Scientist: The target is the cyanobacterial phycobilisome degradation protein NblA: MKGCLVNSKILRQLWSVVEQTQTSTLVGLSDPDLVNQLLRQLESIQALSSEEMNSVNAYLFSRTQLIRDLACARSA

The starting binder is a nanobody: QLQLVESGGGLVQAGGSLRLSCTASGSVESMGWFRQGPGKEREFVAYIIVSSGNTYYADSVKGRFTISRDNAKNTLYLQMNSLKSEDTAVYYCAAEEALSFGVLVWGKGTRVTVSS

Folding the sequences together gives this model.
């Protein structure tokens, strides 16, 4: 995978954001909207460079179904 | 490169139990189990976020399956109780490497067959 490294601190913050975001928000959005929502929430608690934002964006697009699966699991 | 080795699959009668294991060759940020039954798409079964310790289960397995992790052995377990024929599938371990480039790594899978 060529490109920016998403360091473990950012990944841990991102998972914290996912775990704190309401299920209805996570499962009701399209892939692009879900990714944008999570990026905006992450930026509100962690400053990101343009390269970090691009890396997190790509990472999230590869994880949208996992994120929805986990969100649904906690609401049951 | 991160490698995942599953074991513990086999043939079991309905109502029985199996324990699956998955050993990771390096540090991971999250791990979980997925399965693919005959003629079906791969589906989520159970997952754990290592940093928070939070666990997640698909509705179809809640109360019957338990995910756990031995951090010292870098090994993920799935205890499967009260097995049903619909649990028949190839079970895959998946993990996110620590200090990740965002790659989700998959094991080769272990087959579970539940006979009635």
């Amino acid at each position: 995978m060529k490109g920016c490294l998403v360091n473990s601190k950012i990944l841990r913050q991102l998972w914290s954001v996912v775990e704190q975001t309401q299920t209805s928000t996570l499962v009701g959005l399209s892939d692009p909207d879900l990714v944008n929502q999570l990026l905006r929430q992450l930026e509100s608690i962690q400053a990101l460079s343009s390269e970090e934002m691009n890396s997190v964006n790509a990472y999230l697009f590869s994880r949208t179904q996992l994120i929805r699966d986990l969100a649904c699991a906690r609401s049951a | 490169q991160l490698q995942l080795v599953e074991s513990g699959g086999g043939l079991v009668q309905a109502g029985g139990s199996l324990r699956l294991s998955c050993t990771a060759s390096g540090s991971v940020e999250s791990m979980g189990w997925f399965r693919q039954g005959p003629g079906k798409e791969r589906e989520f079964v159970a997952y754990i976020i290592v940093s928070s310790g939070n666990t997640y289960y698909a509705d179809s397995v809640k109360g019957r399956f338990t995910i756990s992790r031995d951090n010292a052995k870098n090994t993920l377990y799935l205890q499967m109780n009260s097995l049903k024929s619909e649990d028949t599938a190839v079970y895959y371990c998946a993990a996110e490497e620590a200090l990740s480039f965002g790659v989700l790594v998959w094991g080769k899978g272990t087959r579970v067959t539940v006979s009635s």

How does it sit on the target?

Colleague: It lies against a mostly helical surface. Numbering each chain sequentially, binder Phe44, Tyr47 and Tyr56 cover the patch around target Leu66, Leu70 and Ala73. Binder Ser52, Asn54 and Tyr56 hydrogen-bond to target Glu19, while binder Glu96 forms a salt bridge with target Arg63. All the structures and outcomes we discuss are computed predictions, untested by experiment.

Scientist: What does the binder swap Glu29→Tyr do in the first round?

Colleague: Glu29 only grazes target Ser8 and Arg12. With tyrosine, predicted affinity falls. The variant has no reliable pose, so it is only a guess that the large ring fits poorly here.

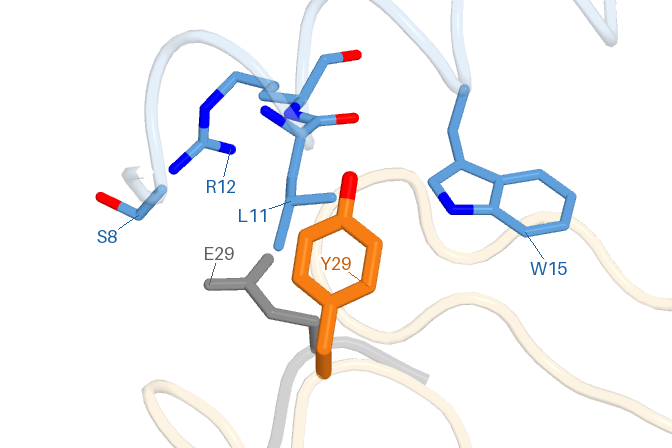
Glu29→Tyr, with the old side chain gray, the new one orange, and target Ser8, Leu11, Arg12 and Trp15 blue. Each close-up shows one of several predicted models, with close polar atoms joined by dashes; the discussion ignores those that don't recur across predictions.

Scientist: What about Tyr47→Val with Ser100→Ile?

Colleague: Tyr47 rests on target Leu66 and Leu70, and Ser100 brushes target Leu5. The modelled interaction gets weaker, and the binder's placement becomes uncertain. Valine may be too short to cover the leucines, though either swap could be responsible.

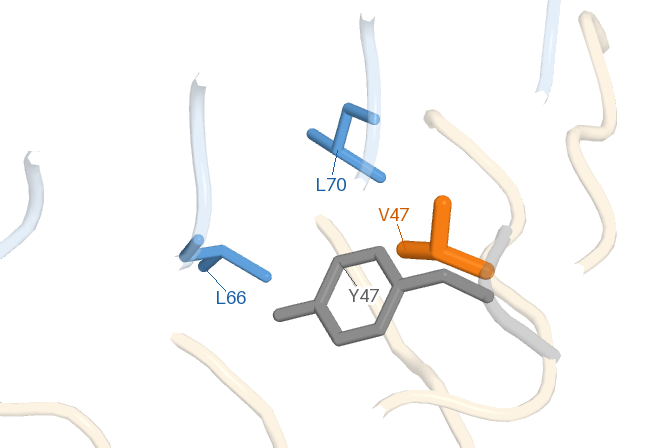
Tyr47→Val beside target Leu66 and Leu70.

Scientist: And Glu96→Gln, which removes a charge?

Colleague: Besides its salt bridge to target Arg63, Glu96 hydrogen-bonds to Trp15 and Tyr59 and lies against Tyr59 and Arg63. Predicted affinity is about unchanged, so the start remains the running best. Glutamine still contacts Tyr59 and hydrogen-bonds to Arg63, which suggests that a neutral polar group can stand in for the charge.

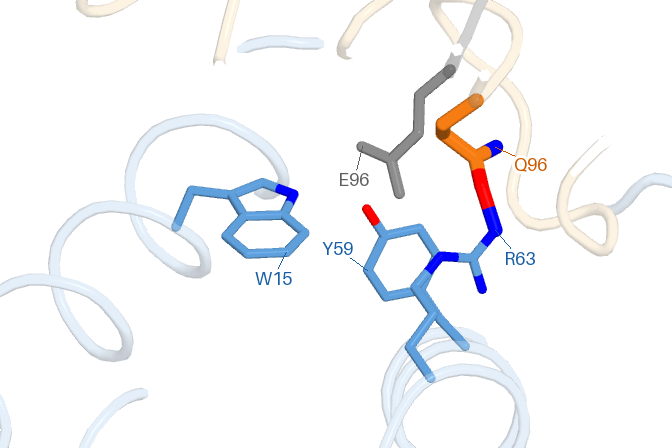
Glu96→Gln among target Trp15, Tyr59 and Arg63.

Scientist: How does Glu29→Asp fare together with Tyr47→Arg?

Colleague: Glu29 skims target Ser8 and Arg12, while Tyr47 covers target Leu66 and Leu70. The pair is expected to reduce affinity. No dependable pose emerges, but a charged arginine would plausibly suit those hydrophobic leucines poorly. The aspartate's share can't be separated out.

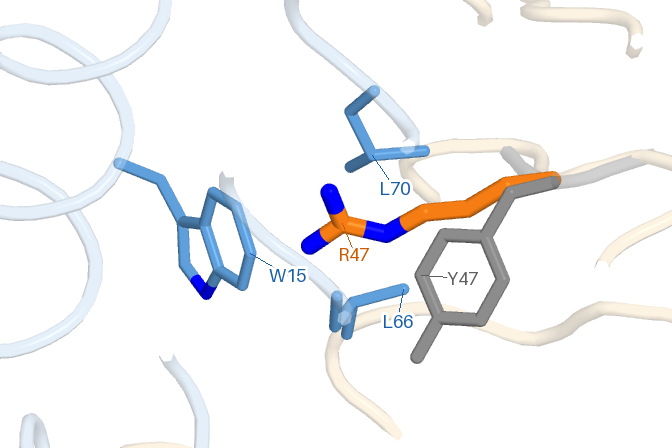
Tyr47→Arg laid onto the earlier design's pose, with target Trp15, Leu66 and Leu70.

Scientist: Suppose the swaps are Ser52→Asp and Asn54→Leu?

Colleague: Both original residues hydrogen-bond to target Glu19, and Asn54 also leans against it. Predicted affinity falls, with no trustworthy structure to inspect. Aspartate could repel the glutamate, and leucine's side chain cannot hydrogen-bond, so either might do harm.

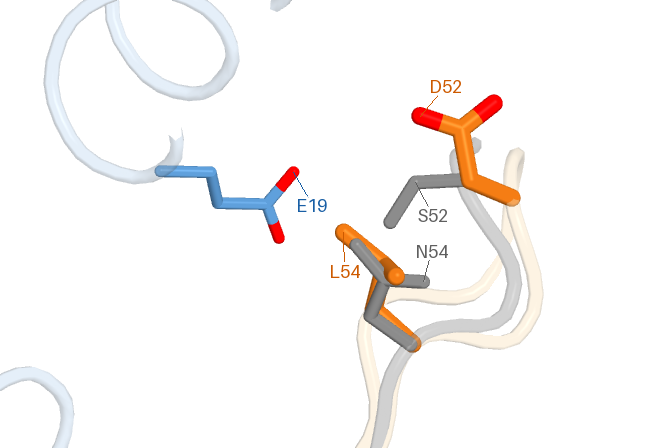
Ser52→Asp and Asn54→Leu laid onto the earlier design's pose, near target Glu19.

Scientist: What happens with Tyr47→Phe plus Glu96→Trp?

Colleague: Tyr47 sits on target Leu66 and Leu70, and Glu96 bonds with target Trp15, Tyr59 and Arg63. Here the modelled interaction gets weaker, and the binder cannot be placed with confidence. Tryptophan may crowd a polar site, although losing the tyrosine hydroxyl could matter too.

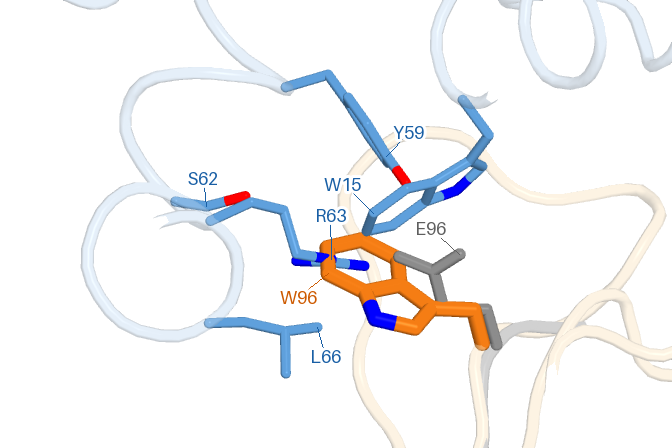
Glu96→Trp laid onto the earlier design's pose, among target Trp15, Tyr59, Ser62, Arg63 and Leu66.

Scientist: And a round combining Ser52→Thr with Tyr56→Phe?

Colleague: Ser52 and Tyr56 both hydrogen-bond to target Glu19, and Tyr56 also lies against Glu19, Leu70, Ala73 and Arg74. Predicted affinity holds about level, so neither swap is kept. The pose shifts, with Thr52 meeting target Arg12 and Phe56 resting on Glu19 and Leu70. Binder Lys62 loses its hydrogen bond to the target's Ala73 backbone, and binder Glu96 loses its bond to Trp15 and its packing against Tyr59. The contacts don't explain why these losses cost so little.

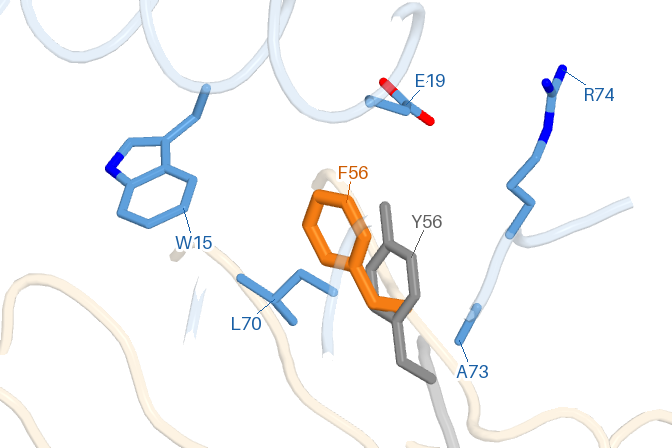
Tyr56→Phe with target Trp15, Glu19, Leu70, Ala73 and Arg74.

Scientist: What comes of Glu29→Leu and Phe101→Pro?

Colleague: Both positions make only glancing contact, Glu29 with target Ser8 and Arg12, and Phe101 with target Leu5. Together the swaps are expected to reduce affinity, and the pose is unresolved. Proline might distort the binder's third antigen-binding loop, CDR3, so this says little about leucine alone.

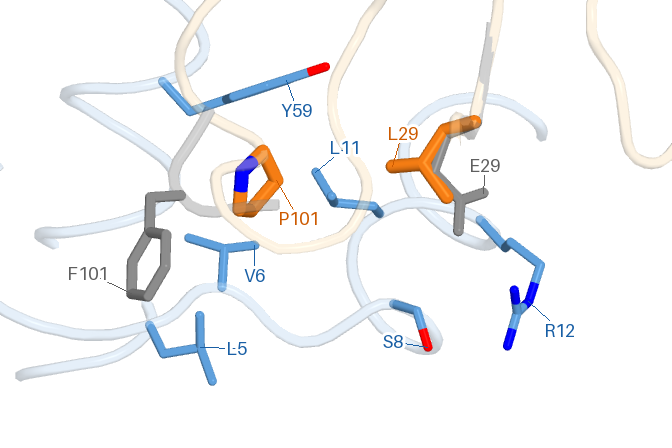
Glu29→Leu and Phe101→Pro laid onto the earlier design's pose, with target residues including Leu5, Ser8, Arg12 and Tyr59.

Scientist: What does Ser52→Arg do by itself?

Colleague: Ser52 hydrogen-bonds to target Glu19. With arginine there, predicted affinity falls, and no convincing pose appears. Opposite charges might seem a natural match, but arginine is probably too long for the place serine occupies.

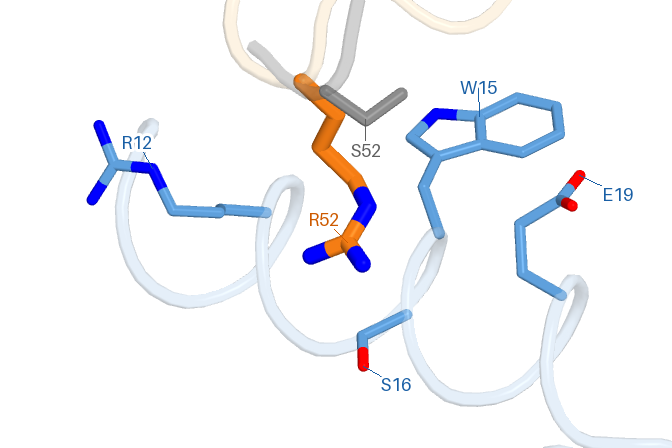
Ser52→Arg near target Arg12, Trp15, Ser16 and Glu19.

Scientist: How about Leu99→Gln, in CDR3?

Colleague: Leu99 lightly brushes target Leu5, Val6 and Ser8. The modelled interaction stays much the same, and the swap is set aside. Glutamine makes no lasting contact with the target, suggesting that the leucine side chain adds little.

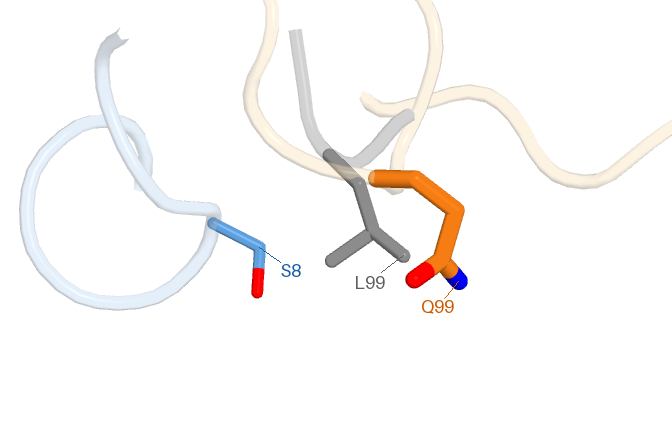
Leu99→Gln beside target Ser8.

Scientist: And Ser52→Val?

Colleague: That replaces the hydroxyl that bonds to target Glu19. It is expected to reduce affinity, and it leaves the pose uncertain. Similarly sized threonine is tolerated, so polarity may matter here, though that variant also carries Tyr56→Phe and sits differently.

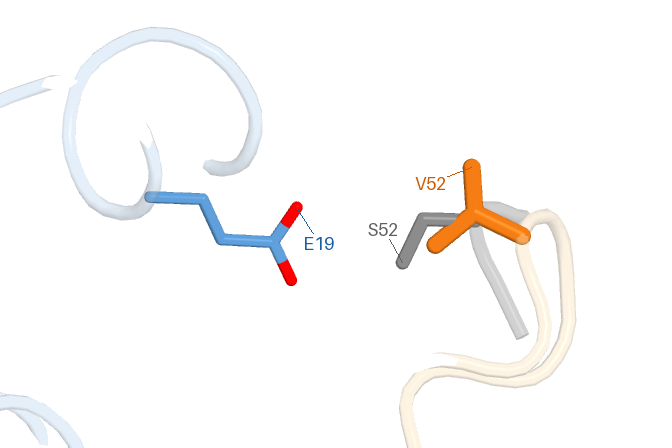
Ser52→Val laid onto the earlier design's pose, beside target Glu19.

Scientist: What if Tyr47→Phe comes with Ile49→Thr?

Colleague: Tyr47 contacts target Leu66 and Leu70, while Ile49 lies against target Trp15. The modelled interaction gets weaker, leaving the start as the running best. There is no reliable pose to read. Threonine offers the tryptophan less hydrophobic surface, which may hurt, but the phenylalanine could also be responsible.

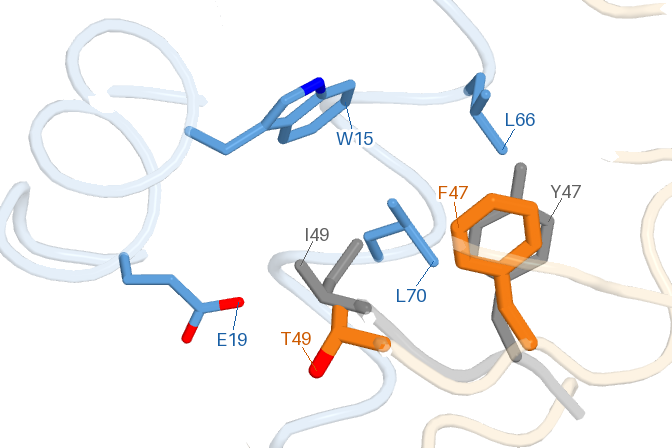
Tyr47→Phe and Ile49→Thr with target Trp15, Glu19, Leu66 and Leu70.

Scientist: Where do Leu99→His and Ser100→Leu lead?

Colleague: Leu99 hardly reaches target Leu5, Val6 and Ser8, and Ser100 just grazes Leu5. Predicted affinity scarcely moves, so neither is carried forward. His99 settles against target Asn7, while Leu100 finds no steady partner. These side chains seem peripheral to the interface.

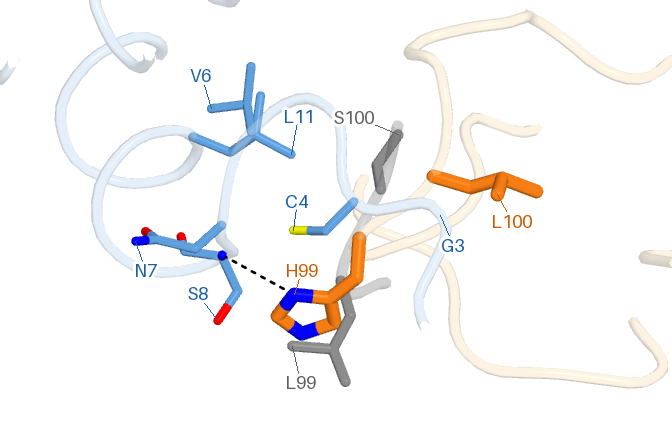
Leu99→His and Ser100→Leu near target residues including Val6, Asn7, Ser8 and Leu11.

Scientist: What about Glu29→Ile with Val103→Pro?

Colleague: Glu29 has marginal contact with target Ser8 and Arg12, as Val103 does with target Arg63. Predicted affinity rises sharply, and this becomes the running best. Ile29 now presses against Arg12, while Pro103 still only skims Arg63. Elsewhere, binder Ile49 gains packing with target Glu19, binder Phe101 gains it with target Ile10, and binder Glu96 packs against target Trp15 in place of Tyr59. Isoleucine may suit the nonpolar stem of Arg12, and proline may stiffen CDR3 in a useful shape, but neither can be credited alone.

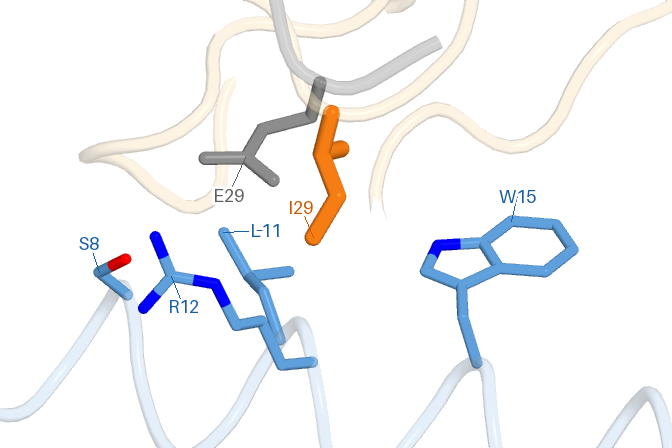
Glu29→Ile with target Ser8, Leu11, Arg12 and Trp15.

Scientist: On that background, what does Leu99→Gly do?

Colleague: Leu99 now sits loosely by target Cys4, Asn7, Ser8 and Leu11. The modelled interaction gets stronger, so glycine joins the running best. Its backbone hydrogen-bonds to Asn7 and Ser8, and binder Glu96 regains its packing against target Tyr59. Removing the side chain probably lets the loop bend or approach more closely, which glutamine and histidine may not allow.

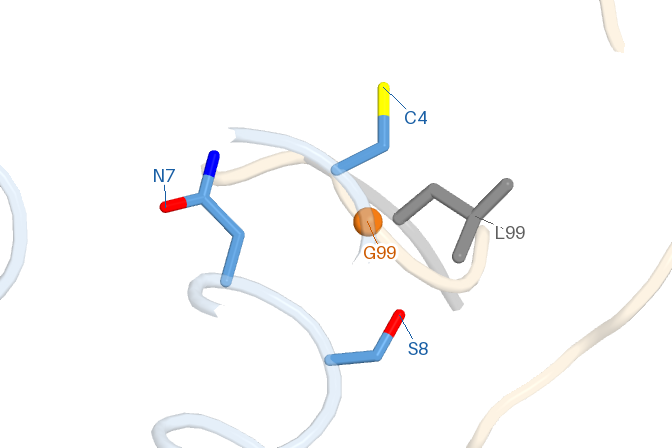
Leu99→Gly beside target Cys4, Asn7 and Ser8.

Scientist: And Gly99→Leu together with Phe101→Leu?

Colleague: Gly99 has those backbone bonds, and Phe101 is now nestled among target Asn7, Ile10, Leu11, Ser55, Val56 and Tyr59. Predicted affinity falls steeply, and both swaps are dropped. Leu99 merely brushes target Lys2, Val6 and Ser8, while Leu101 keeps only Ser55 and Tyr59. Undoing the glycine presumably explains part of the fall, and leucine probably fills the ring's pocket less completely.

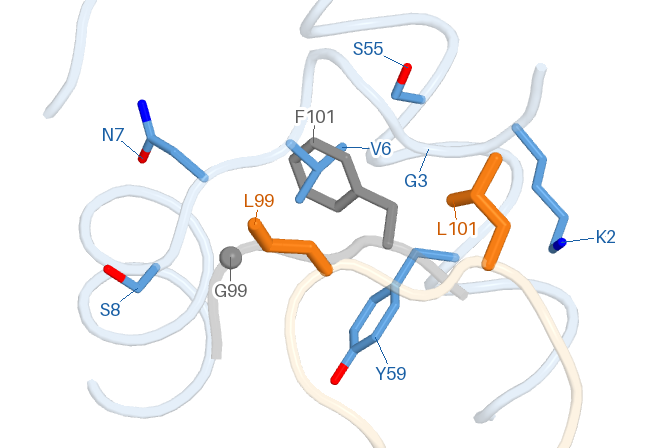
Gly99→Leu and Phe101→Leu with target residues including Asn7, Ser8, Ser55 and Tyr59.

Scientist: What follows from shortening neighboring acids, Glu96→Asp and Glu97→Asp?

Colleague: Glu96 lies against target Trp15 and Tyr59, hydrogen-bonds to Tyr59 and pairs with Arg63. Glu97 only grazes target Leu11. The change is expected to enhance affinity, and both swaps enter the running best. Asp96 keeps the Tyr59 contacts and the salt bridge but no longer leans on Trp15, Asp97 remains marginal, and binder Gly99 loses its bond to target Ser8. These contacts don't explain the gain. Shorter side chains might give up less freedom on binding, but neither swap is isolated.

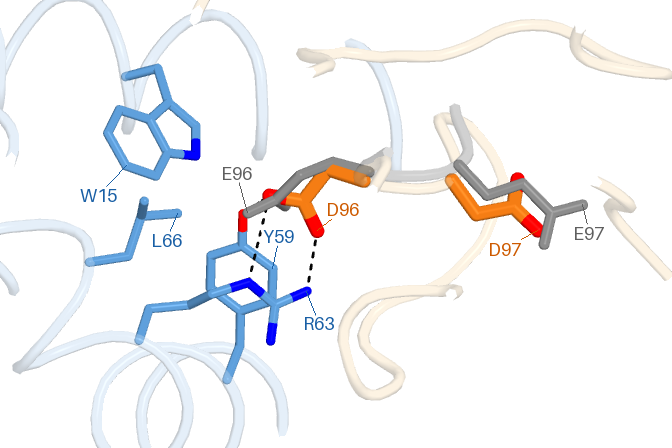
Glu96→Asp and Glu97→Asp with target Trp15, Tyr59, Arg63 and Leu66.

Scientist: How does Gly102→Leu turn out?

Colleague: Gly102 hydrogen-bonds through its backbone to target Arg63. The modelled interaction gets much weaker, so glycine stays. Leucine preserves that bond, but neighboring binder Phe101 loses its packing with target Ile10, Leu11 and Ser55. Glycine probably permits a loop shape that seats the ring.

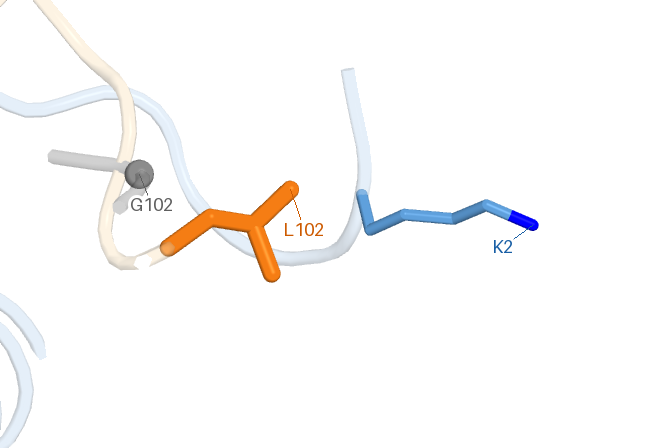
Gly102→Leu with target Lys2.

Scientist: What about Tyr47→Phe alongside Asp96→Tyr?

Colleague: Tyr47 still covers target Leu66 and Leu70, and Asp96 engages target Tyr59 and Arg63. Predicted affinity falls a long way, and no credible pose remains. A bulky ring may not fit at position 96, but both aromatic swaps there come with Tyr47→Phe, so the blame cannot be divided.

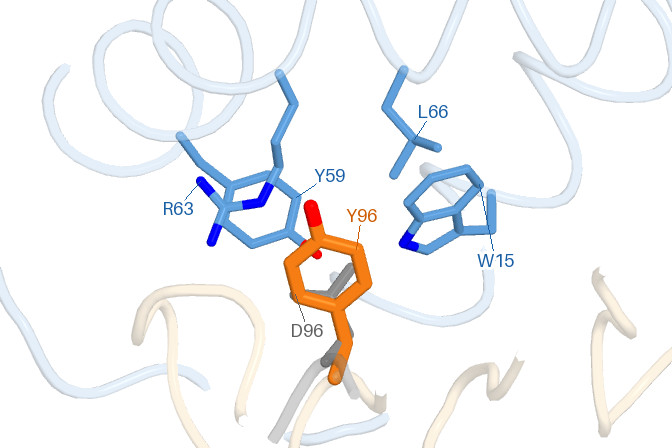
Asp96→Tyr among target Trp15, Tyr59, Arg63 and Leu66.

Scientist: Which design ranks best overall?

Colleague: The one carrying Glu29→Ile, Glu96→Asp, Glu97→Asp, Leu99→Gly and Val103→Pro: QLQLVESGGGLVQAGGSLRLSCTASGSVISMGWFRQGPGKEREFVAYIIVSSGNTYYADSVKGRFTISRDNAKNTLYLQMNSLKSEDTAVYYCAADDAGSFGPLVWGKGTRVTVSS

Its predicted affinity is far above that of the start, and its interface is modelled with confidence.

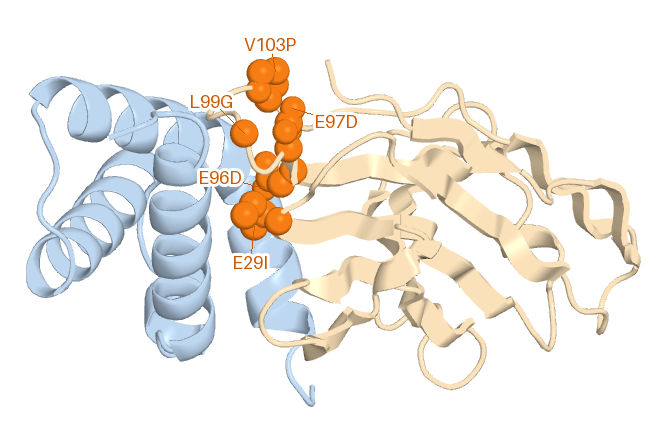
The whole final complex, with the target pale blue, the binder pale orange, and side chains that differ from the start as orange spheres.

Scientist: So what does this target want from a binder?

Colleague: The predictions favor hydrophobic cover for its helices. In the best design, binder Ile29 lies against target Ser8, Leu11 and Trp15, and binder Ile49 against Trp15 and Glu19. The ring of binder Phe101 sits among target Ile10, Leu11, Ser55, Val56 and Tyr59, while the binder's aromatic Phe44, Tyr47 and Tyr56 cover the patch around target Leu70.

They also favor polar partners for the target's charges. Binder Ser52, Asn54 and Tyr56 hydrogen-bond to target Glu19, and a short acid at binder position 96 meets target Tyr59 and Arg63, although glutamine is tolerated there in the starting design. Loop shape seems to matter as well, with glycine preferred at binder positions 99 and 102, and Pro103 favored in company with Ile29.

On the binder, the predictions argue against tyrosine at 29, arginine or valine at 52, and leucine at 102. Replacing Tyr47 or Phe101, or putting an aromatic ring at 96, also looks risky, though that evidence comes only from paired swaps.